Fitting a helical minibinder to NusB

The chemical problem at this site is that greasy and charged side chains lie side by side. The target, the transcription antitermination protein NusB from Alphaproteobacteria, presents leucines and aromatic rings among acids, amides and an arginine. A binder has to cover the nonpolar surface without stranding the polar groups it shields from water. All structures and binding effects described here are computed, not measured.

The target sequence is: MSDKKKPSKSVKRSSARLAAVQALYEVELSDSNVDDVLISFLKTRWDTPQEMGDESQETSPLTEPDKNLFTDLLRGVYSQKEQMEEMLAGALSQEWSPDRLETIVRIILMAGIYELYNRKDVPPRVVITQYVDVAHAFFEGPEPGFVNGVLDRMAKTLRPDDFK

The starting binder, 86 residues long, is: EDDDDLERLFLLLFLRLLARFDKGDQEELRRDFREFREAFERLVEEIKRNGDDEERKERIRIIVRLQWILFKLVFSMRLREREREQ

Here is the predicted structure of the unmutated complex.
């Protein structure tokens, strides 16, 4: 019998990616200090059972994130924003400029590019799938497919040996 | 005044989604989330257009935190649907 009352590492990593994208979005929308948002997410947005003291919902739909991955993504993307935007611009076609992207689409792409570039331990198709899943939380239109195409192109550029 | 109407729309959509989240027709729920996202973005944009003082920034932070509650639910649901389809 497994101890599957707790979330798997895969689910915790998916939660971390969603949270990082959301935190970056909050920083941009509210002109918030990134460190204040980081602390808020680590302390209050994942909640603890003791602090909530509730049984109103037996399970949270989204589980506690991998905090190390969340912190790496949030700080890494924020501190390397110009580099990530440059890489993104290089992956877009000449007909398509970063200025035409909705803010959340650009953030999702930058986080995906950051992870492809900096986290060699994660297979590129896993990274792509994860950020496409994040895009599906925000969009019902063509945006998840667009995210898939841009990240696939970037993955093949950054990590060609993983695509043979 | 315009942001009062947008805030009312945002809150109505938020409450509707929260009340119906676990009952729903998934297509209808997804349509409602799209409308909620659009209302959210319009509201934030309108608040920013009206000023950049700390009271308005705090109002935006509250709105973003409500959006986060619903999007955690949506993401978890969609993640489980994709895992089942694989």
């Amino acid at each position: 019998m497994s101890d599957k009352k707790k979330p798997s590492k895969s689910v915790k990593r998916s939660s971390a990616r969603l949270a990082a994208v959301q935190a970056l979005y909050e920083v941009e929308l509210s002109d918030s200090n990134v460190d204040d948002v980081l602390i808020s997410f680590l302390k209050t947005r994942w909640d603890t059972p003791q602090e909530m003291g509730d049984e109103s919902q037996e399970t949270s739909p989204l589980t506690e994130p991998d905090k190390n991955l969340f912190t790496d993504l949030l700080r890494g993307v924020y501190s390397q924003k110009e580099q990530m935007e440059e890489m993104l611009a290089g992956a877009l076609s000449q007909e398509w400029s970063p200025d035409r992207l909705e803010t959340i689409v650009r953030i999702i792409l930058m986080a995906g590019i950051y992870e492809l570039y900096n986290r060699k331990d994660v297979p590129p198709r896993v990274v792509i799938t994860q950020y496409v899943d994040v895009a599906h939380a925000f969009f019902e239109g063509p945006e998840p497919g667009f995210v898939n195409g841009v990240l696939d192109r970037m993955a093949k550029t950054l990590r060609p040996d993983d695509f043979k | 005044e315009d942001d009062d109407d947008l805030e009312r729309l945002f809150l109505l959509l938020f409450l509707r989604l929260l009340a119906r989240f676990d009952k729903g027709d998934q297509e209808e729920l997804r349509r409602d989330f799209r409308e909620f996202r659009e209302a959210f973005e319009r509201l934030v944009e309108e608040i920013k257009r009206n000023g950049d003082d700390e009271e308005r920034k705090e109002r935006i932070r509250i709105i973003v935190r409500l959006q986060w509650i619903l999007f955690k639910l949506v993401f978890s649901m969609r993640l489980r649907e994709r895992e089942r389809e694989q």

The binder meets NusB with its second and third helices. Each round mutates the reference, meaning the best design so far, and is judged against it. The starting design is the first reference.

Round 1 makes Leu79→Phe in the third helix, and predicted affinity decreases. The leucine only grazes target Ser14 and Asp133. The ring settles against Ser14, but binder Phe75 loses that same contact, so the extra bulk may simply displace a neighbour.

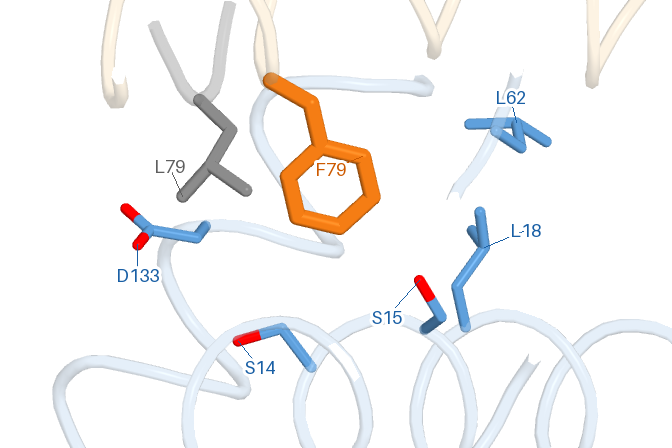
Leu79→Phe near target Ser14, Leu18 and Asp133, with the old side chain in gray, the new one in orange and target residues in blue. These views use one predicted model apiece and draw its polar contacts as dashes; the discussion ignores those that don't recur across predictions.

Round 2 combines Asp2→Ser with Trp68→Arg, and the design is expected to be a much weaker binder. No reliable docking emerges. Asp2, in the first helix, has no lasting contact with NusB, whereas Trp68, in the third, lies against target Leu18, Ala19, Gln22, Phe41 and Arg45. That makes the tryptophan's removal the likelier cause.

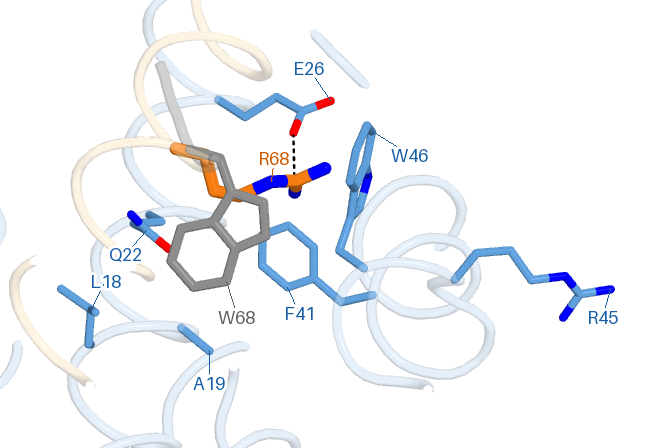
Trp68→Arg with target Leu18, Ala19, Gln22, Glu26, Phe41 and Arg45.

Round 3 makes Trp68→Arg alone, which is predicted to diminish binding sharply. The arginine forms a salt bridge with target Glu26 and keeps Gln22 and Phe41, but gives up Leu18 and Ala19 and brings its charge near target Arg45. In this setting the ion pair apparently cannot repay the lost packing and the repulsion.

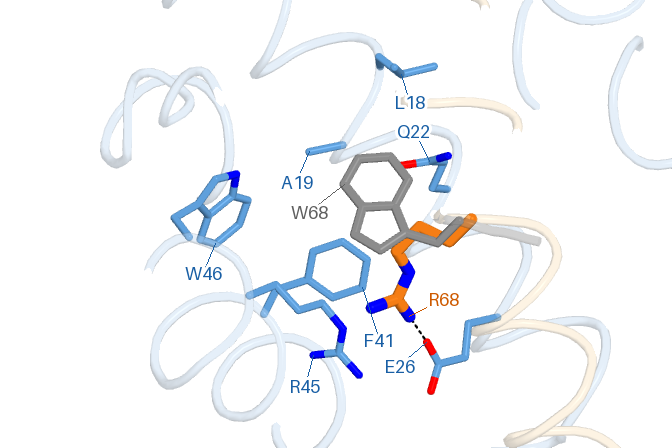
Trp68→Arg among target Leu18, Gln22, Glu26, Phe41 and Arg45.

In round 4, Glu38→Arg leaves predicted affinity essentially unchanged. Neither side chain at this second-helix position holds a contact with NusB, which probably explains why a full charge reversal matters so little.

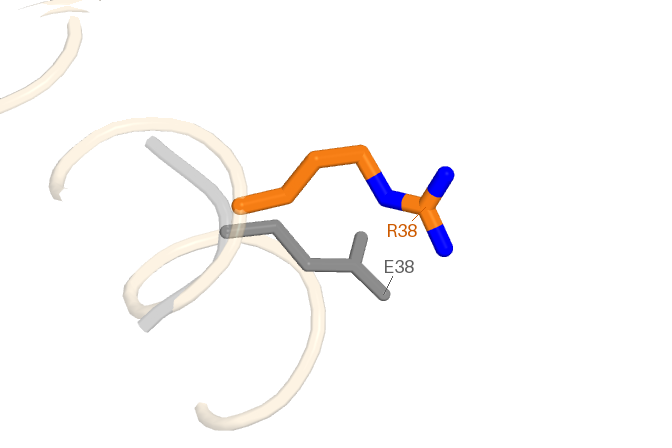
Glu38→Arg, with no target residue near enough to be drawn.

Round 5 brings Lys72→Asp in the third helix, and it comes out behind in the prediction. The lysine donates a hydrogen bond to the backbone of target Arg45. The aspartate pairs with that arginine's side chain, bonds to Gln22 and touches Leu62. This looks attractive, but binder Gln67 loses its own bond to Gln22 and binder Arg65 leaves Arg45, so the gains may be offset nearby.

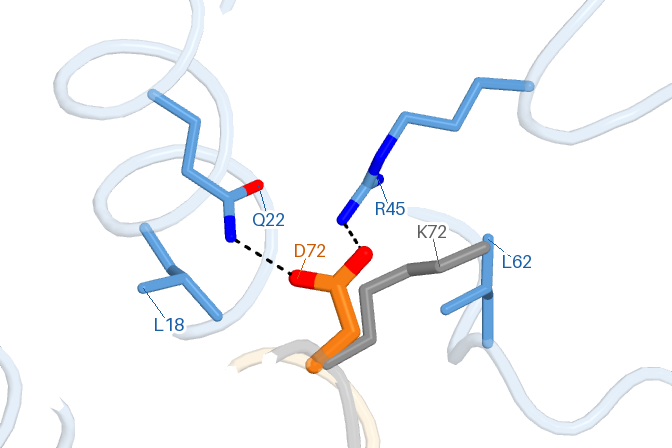
Lys72→Asp with target Leu18, Gln22, Arg45 and Leu62.

Round 6 pairs Arg37→Gln with Trp68→Arg, giving a far poorer predicted binder. Its placement on NusB is uncertain. Arg37, in the second helix, had bridged to target Glu102, bonded to the Phe138 backbone and leaned on Phe139. Since Trp68→Arg is already costly alone here, the glutamine's share is unknown.

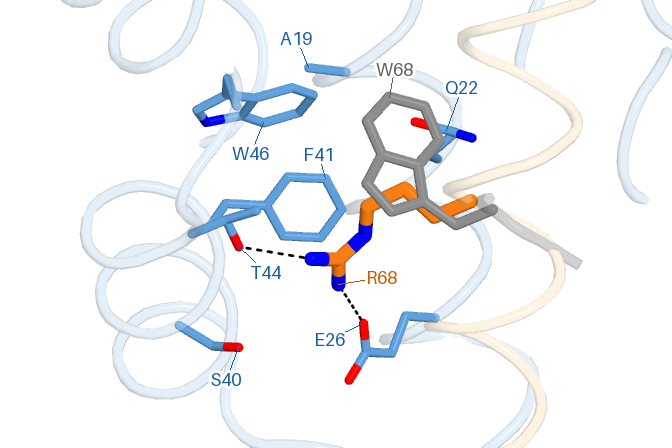
Trp68→Arg beside target Gln22, Glu26, Ser40, Phe41 and Thr44.

With Ile60→Asn in round 7, predicted affinity decreases steeply. The isoleucine, early in the third helix, covers target Leu29 and Ser30, and the mutant has no dependable bound position. Asparagine is polar and a poor helix former, so it could spoil both the nonpolar contact and the helix supporting it.

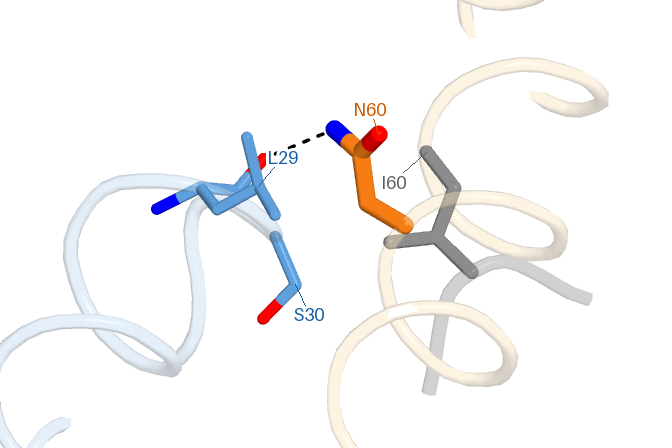
Ile60→Asn next to target Leu29 and Ser30.

Round 8 introduces Val64→Tyr and Arg78→Val, both in the third helix, and the pair falls far behind in the prediction. Again the docking is unresolved. Val64 had fitted against target Glu26 and Leu29, where a tyrosine may be too large. Arg78 had rested on target His136 and paired with Glu140, an ionic link valine cannot make. Either change could be responsible.

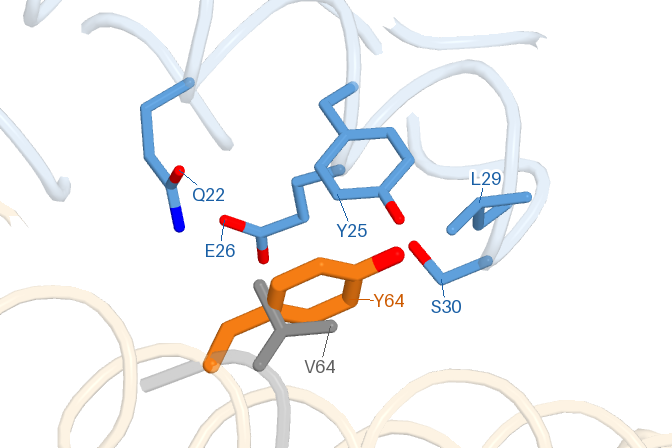
Val64→Tyr with target Tyr25, Glu26, Leu29 and Ser30.

Round 9, Arg65→Tyr, yields a poorer predicted binder. The tyrosine keeps this third-helix position against target Arg45 and removes a like-charge pairing, which ought to help. However, binder Lys48, Lys57 and Arg61 lose contacts with target Leu29, Asp31 and Ser32, respectively. The local chemistry does not explain the result, though those losses might.

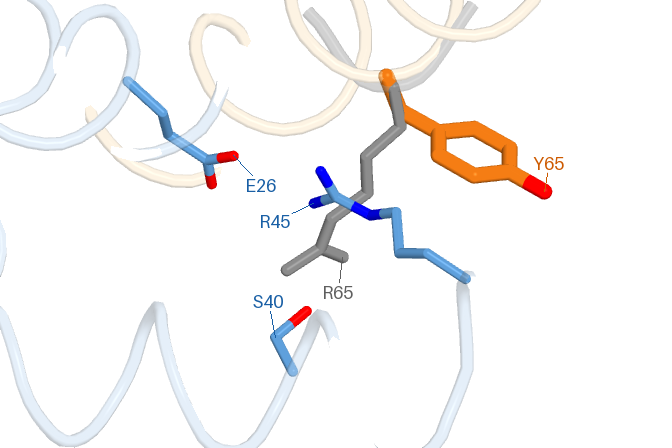
Arg65→Tyr near target Glu26, Ser40 and Arg45.

Round 10 makes Arg78→His, which is predicted to boost binding. The salt bridge to target Glu140 goes, but the imidazole hydrogen-bonds to Asp133 and nestles against Asp133, His136 and Ala137. Binder Arg30 also gains contacts along target His136 to Phe138. A compact polar ring seems to suit this helical surface better than a long, flexible cation. This design becomes the reference.

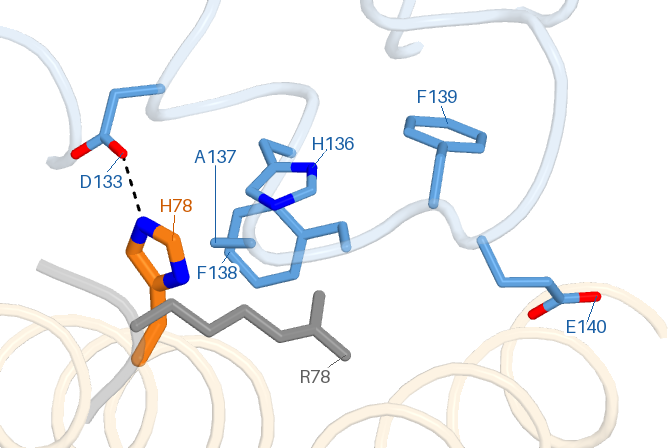
Arg78→His with target Asp133, His136, Ala137 and Glu140.

In round 11, Arg31→Glu with Gln67→Asn is expected to make a weaker binder. Arg31, in the second helix, touches target Glu140, while the glutamate holds no contact and may be repelled. Gln67, in the third, bonds to target Gln22 and lies on Tyr25, both of which the shorter asparagine scarcely reaches. The two effects cannot be separated.

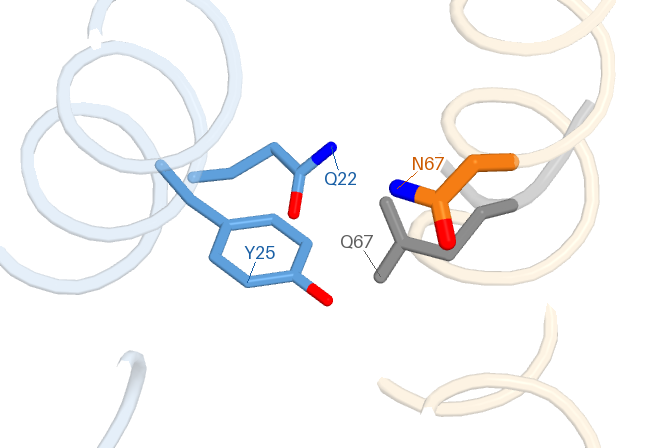
Gln67→Asn beside target Gln22 and Tyr25.

Round 12 applies Trp68→Arg to the reference carrying His78, and predicted affinity increases. Here the tryptophan contacts target Ala19, Gln22, Phe41, Arg45 and Trp46, but no longer Leu18. The arginine bridges to Glu26, bonds to Ser40 and keeps Phe41, without the close approach to Arg45 seen in round 3. The two backgrounds differ only at position 78, so His78 presumably adjusts the seating enough for arginine to find better partners. The mutation is carried forward.

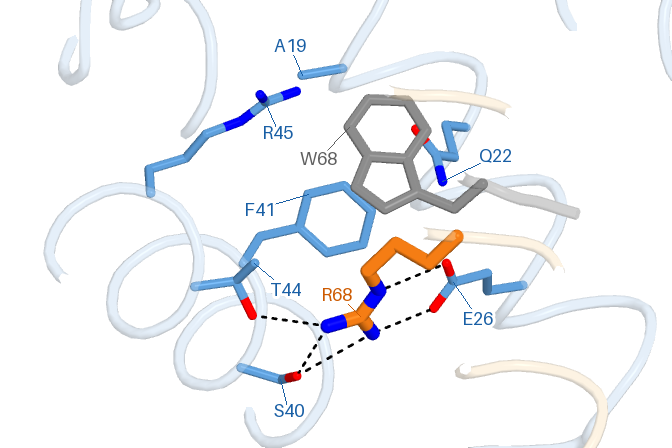
Trp68→Arg with target Glu26, Ser40, Phe41, Thr44 and Arg45.

Round 13 makes His78→Asn, and the design is expected to be a much weaker binder. The histidine bonds to both the side chain and backbone of target Asp133 and lies against His136 and Ala137. Asparagine merely brushes His136, the binder shifts, and binder Arg30 loses its hold on His136. Polarity alone seems insufficient without the ring's reach and shape.

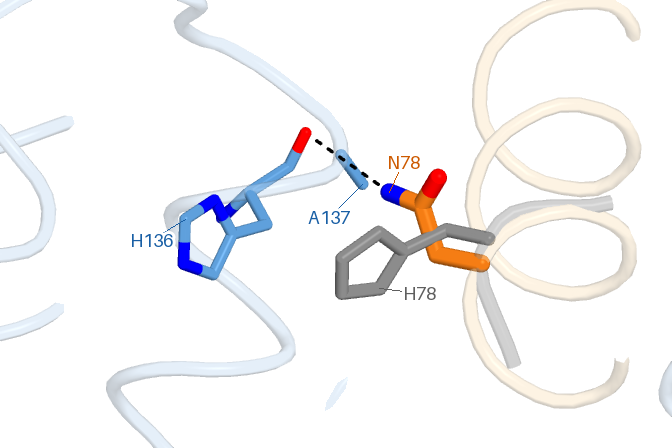
His78→Asn near target His136 and Ala137, with the old binder laid onto the new pose.

Round 14 joins Lys48→Glu and Ile60→Ala, which together are predicted to diminish binding greatly. Lys48, in the second helix, bonds to the backbone of target Leu29 and pairs with Asp31, and glutamate can do neither. Alanine at 60 all but loses target Ser30. Both mutations plausibly loosen the same end of the interface, in unknown proportions.

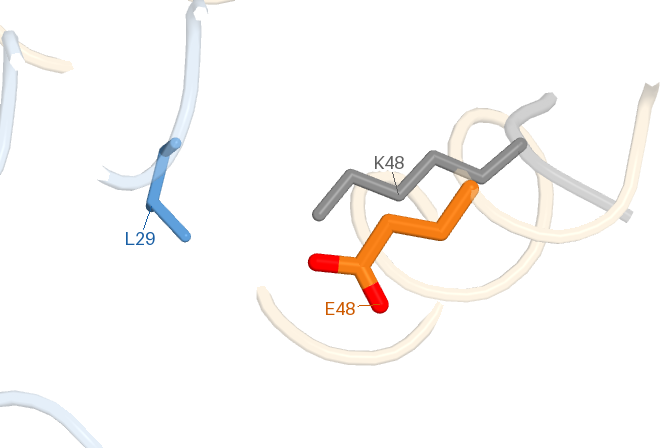
Lys48→Glu near target Leu29, with the old binder laid onto the new pose.

Round 15 couples Arg30→Leu with Lys72→Asp, and the result comes out ahead in the prediction. In the second helix, leucine gives up the arginine's bond to the backbone of target His136 but covers Phe138, Phe139 and Glu140, a sensible match for the aromatic rings. Asp72 trades the lysine's contact with target Leu62 for a salt bridge to Arg45. That bridge also formed in round 5 without a net benefit, so either the leucine or the changed surroundings, now including Arg68, may make the difference. Both mutations enter the reference.

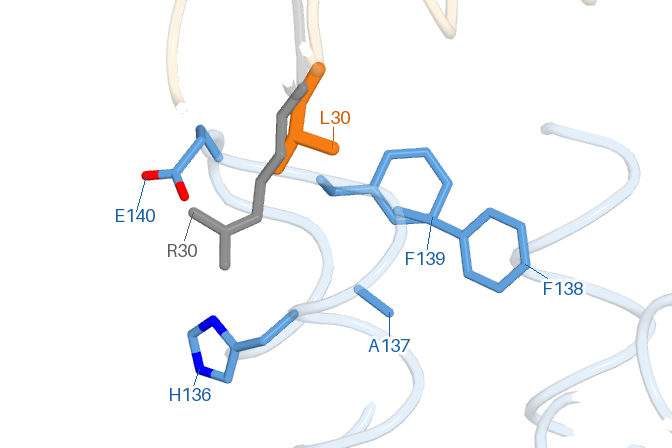
Arg30→Leu with target His136, Phe138, Phe139 and Glu140.

In round 16, Gln26→His and Glu85→Phe leave the predicted binding about where it was. At position 26, in the second helix, both side chains only skim target His136 and Glu140. Position 85, near the binder's C terminus, stays clear of NusB either way.

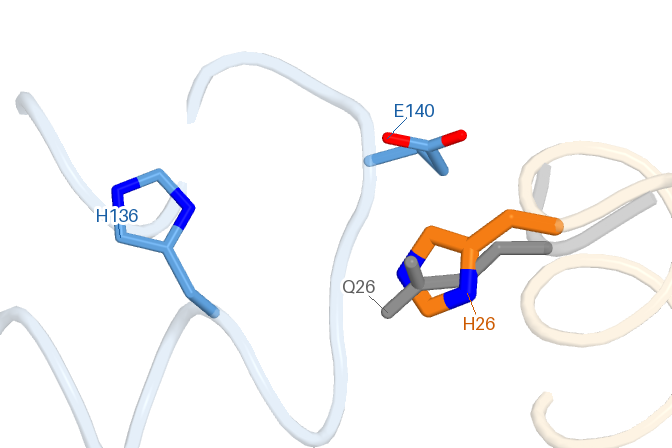
Gln26→His near target His136 and Glu140.

Round 17 makes Phe71→Val in the third helix, producing a poorer predicted binder. The phenylalanine spans target Gln22, Tyr25 and Phe138, while valine reaches only Ala137 and Phe138. The binder moves, and its Leu30 slips off target Phe138 and Phe139. The large ring probably helps set the position of the whole binder.

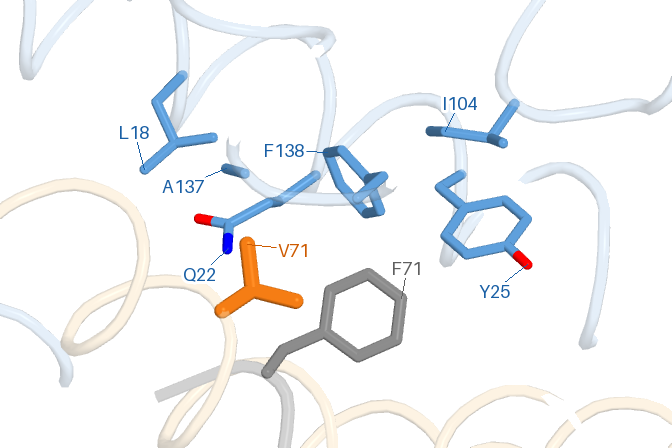
Phe71→Val among target Gln22, Tyr25, Ala137 and Phe138.

Round 18 combines Gln26→Arg and Phe75→Ile, and the design is expected to be a stronger binder. Where glutamine hardly engaged NusB, arginine bonds to the backbone of target His136 and pairs with Glu140, plausibly because it has the length and charge that glutamine and histidine lack. In the third helix, isoleucine keeps the phenylalanine's contacts with target Leu18, Gln22 and Phe138 and adds Leu62. Neither mutation is tested alone, and both are kept.

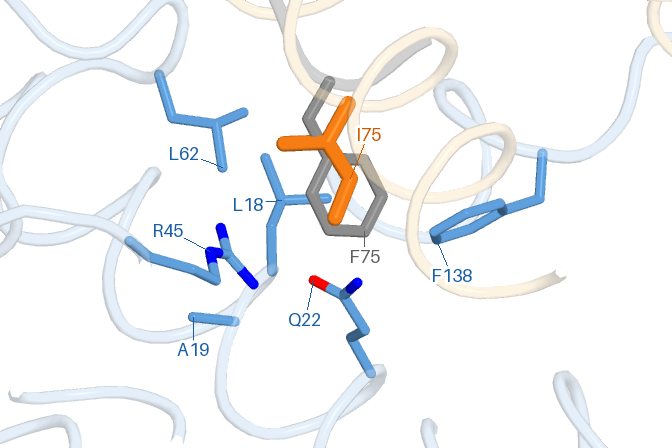
Phe75→Ile with target Leu18, Gln22, Leu62 and Phe138.

That design is the best of the run, with a confidently modelled interface and a far better predicted affinity than the start. It carries Gln26→Arg, Arg30→Leu, Trp68→Arg, Lys72→Asp, Phe75→Ile and Arg78→His.

Its sequence is: EDDDDLERLFLLLFLRLLARFDKGDREELLRDFREFREAFERLVEEIKRNGDDEERKERIRIIVRLQRILFDLVISMHLREREREQ

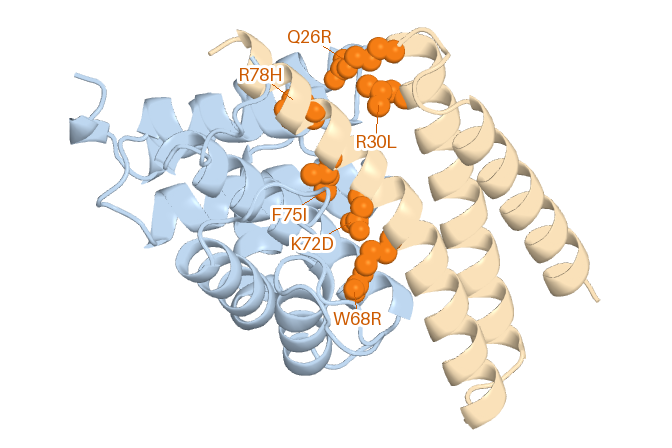
The final complex, with NusB in pale blue, the binder in pale orange and side chains that differ from the start as orange spheres.

The predictions favor a nonpolar centre on the binder: a large aromatic at 71 spanning target Tyr25 and Phe138, with aliphatic side chains at 30 against Phe138 and Phe139 and at 75 against Leu18 and Leu62. Toward target Glu26, Leu29 and Ser30, they favor keeping the binder's Ile60 and compact Val64, with Lys48 reaching target Asp31.

Around that centre, the preferred designs give the target's polar groups specific partners. Histidine at binder position 78 meets Asp133 and has the clearest individual support. Arginine at 68 meets Glu26, but is favored only once His78 is present. Arginine at 26 for Glu140 and aspartate at 72 for Arg45 are supported only in combination with other mutations, as are Leu30 and Ile75.

The predictions argue against a small polar residue at binder position 60, shrinking Phe71 or His78, and aromatic replacements at 65 or 79, while changes away from the interface offer little. They also caution against judging a mutation by its new salt bridge, since the same ion pair can accompany a modelled gain or loss depending on the rest of the binder.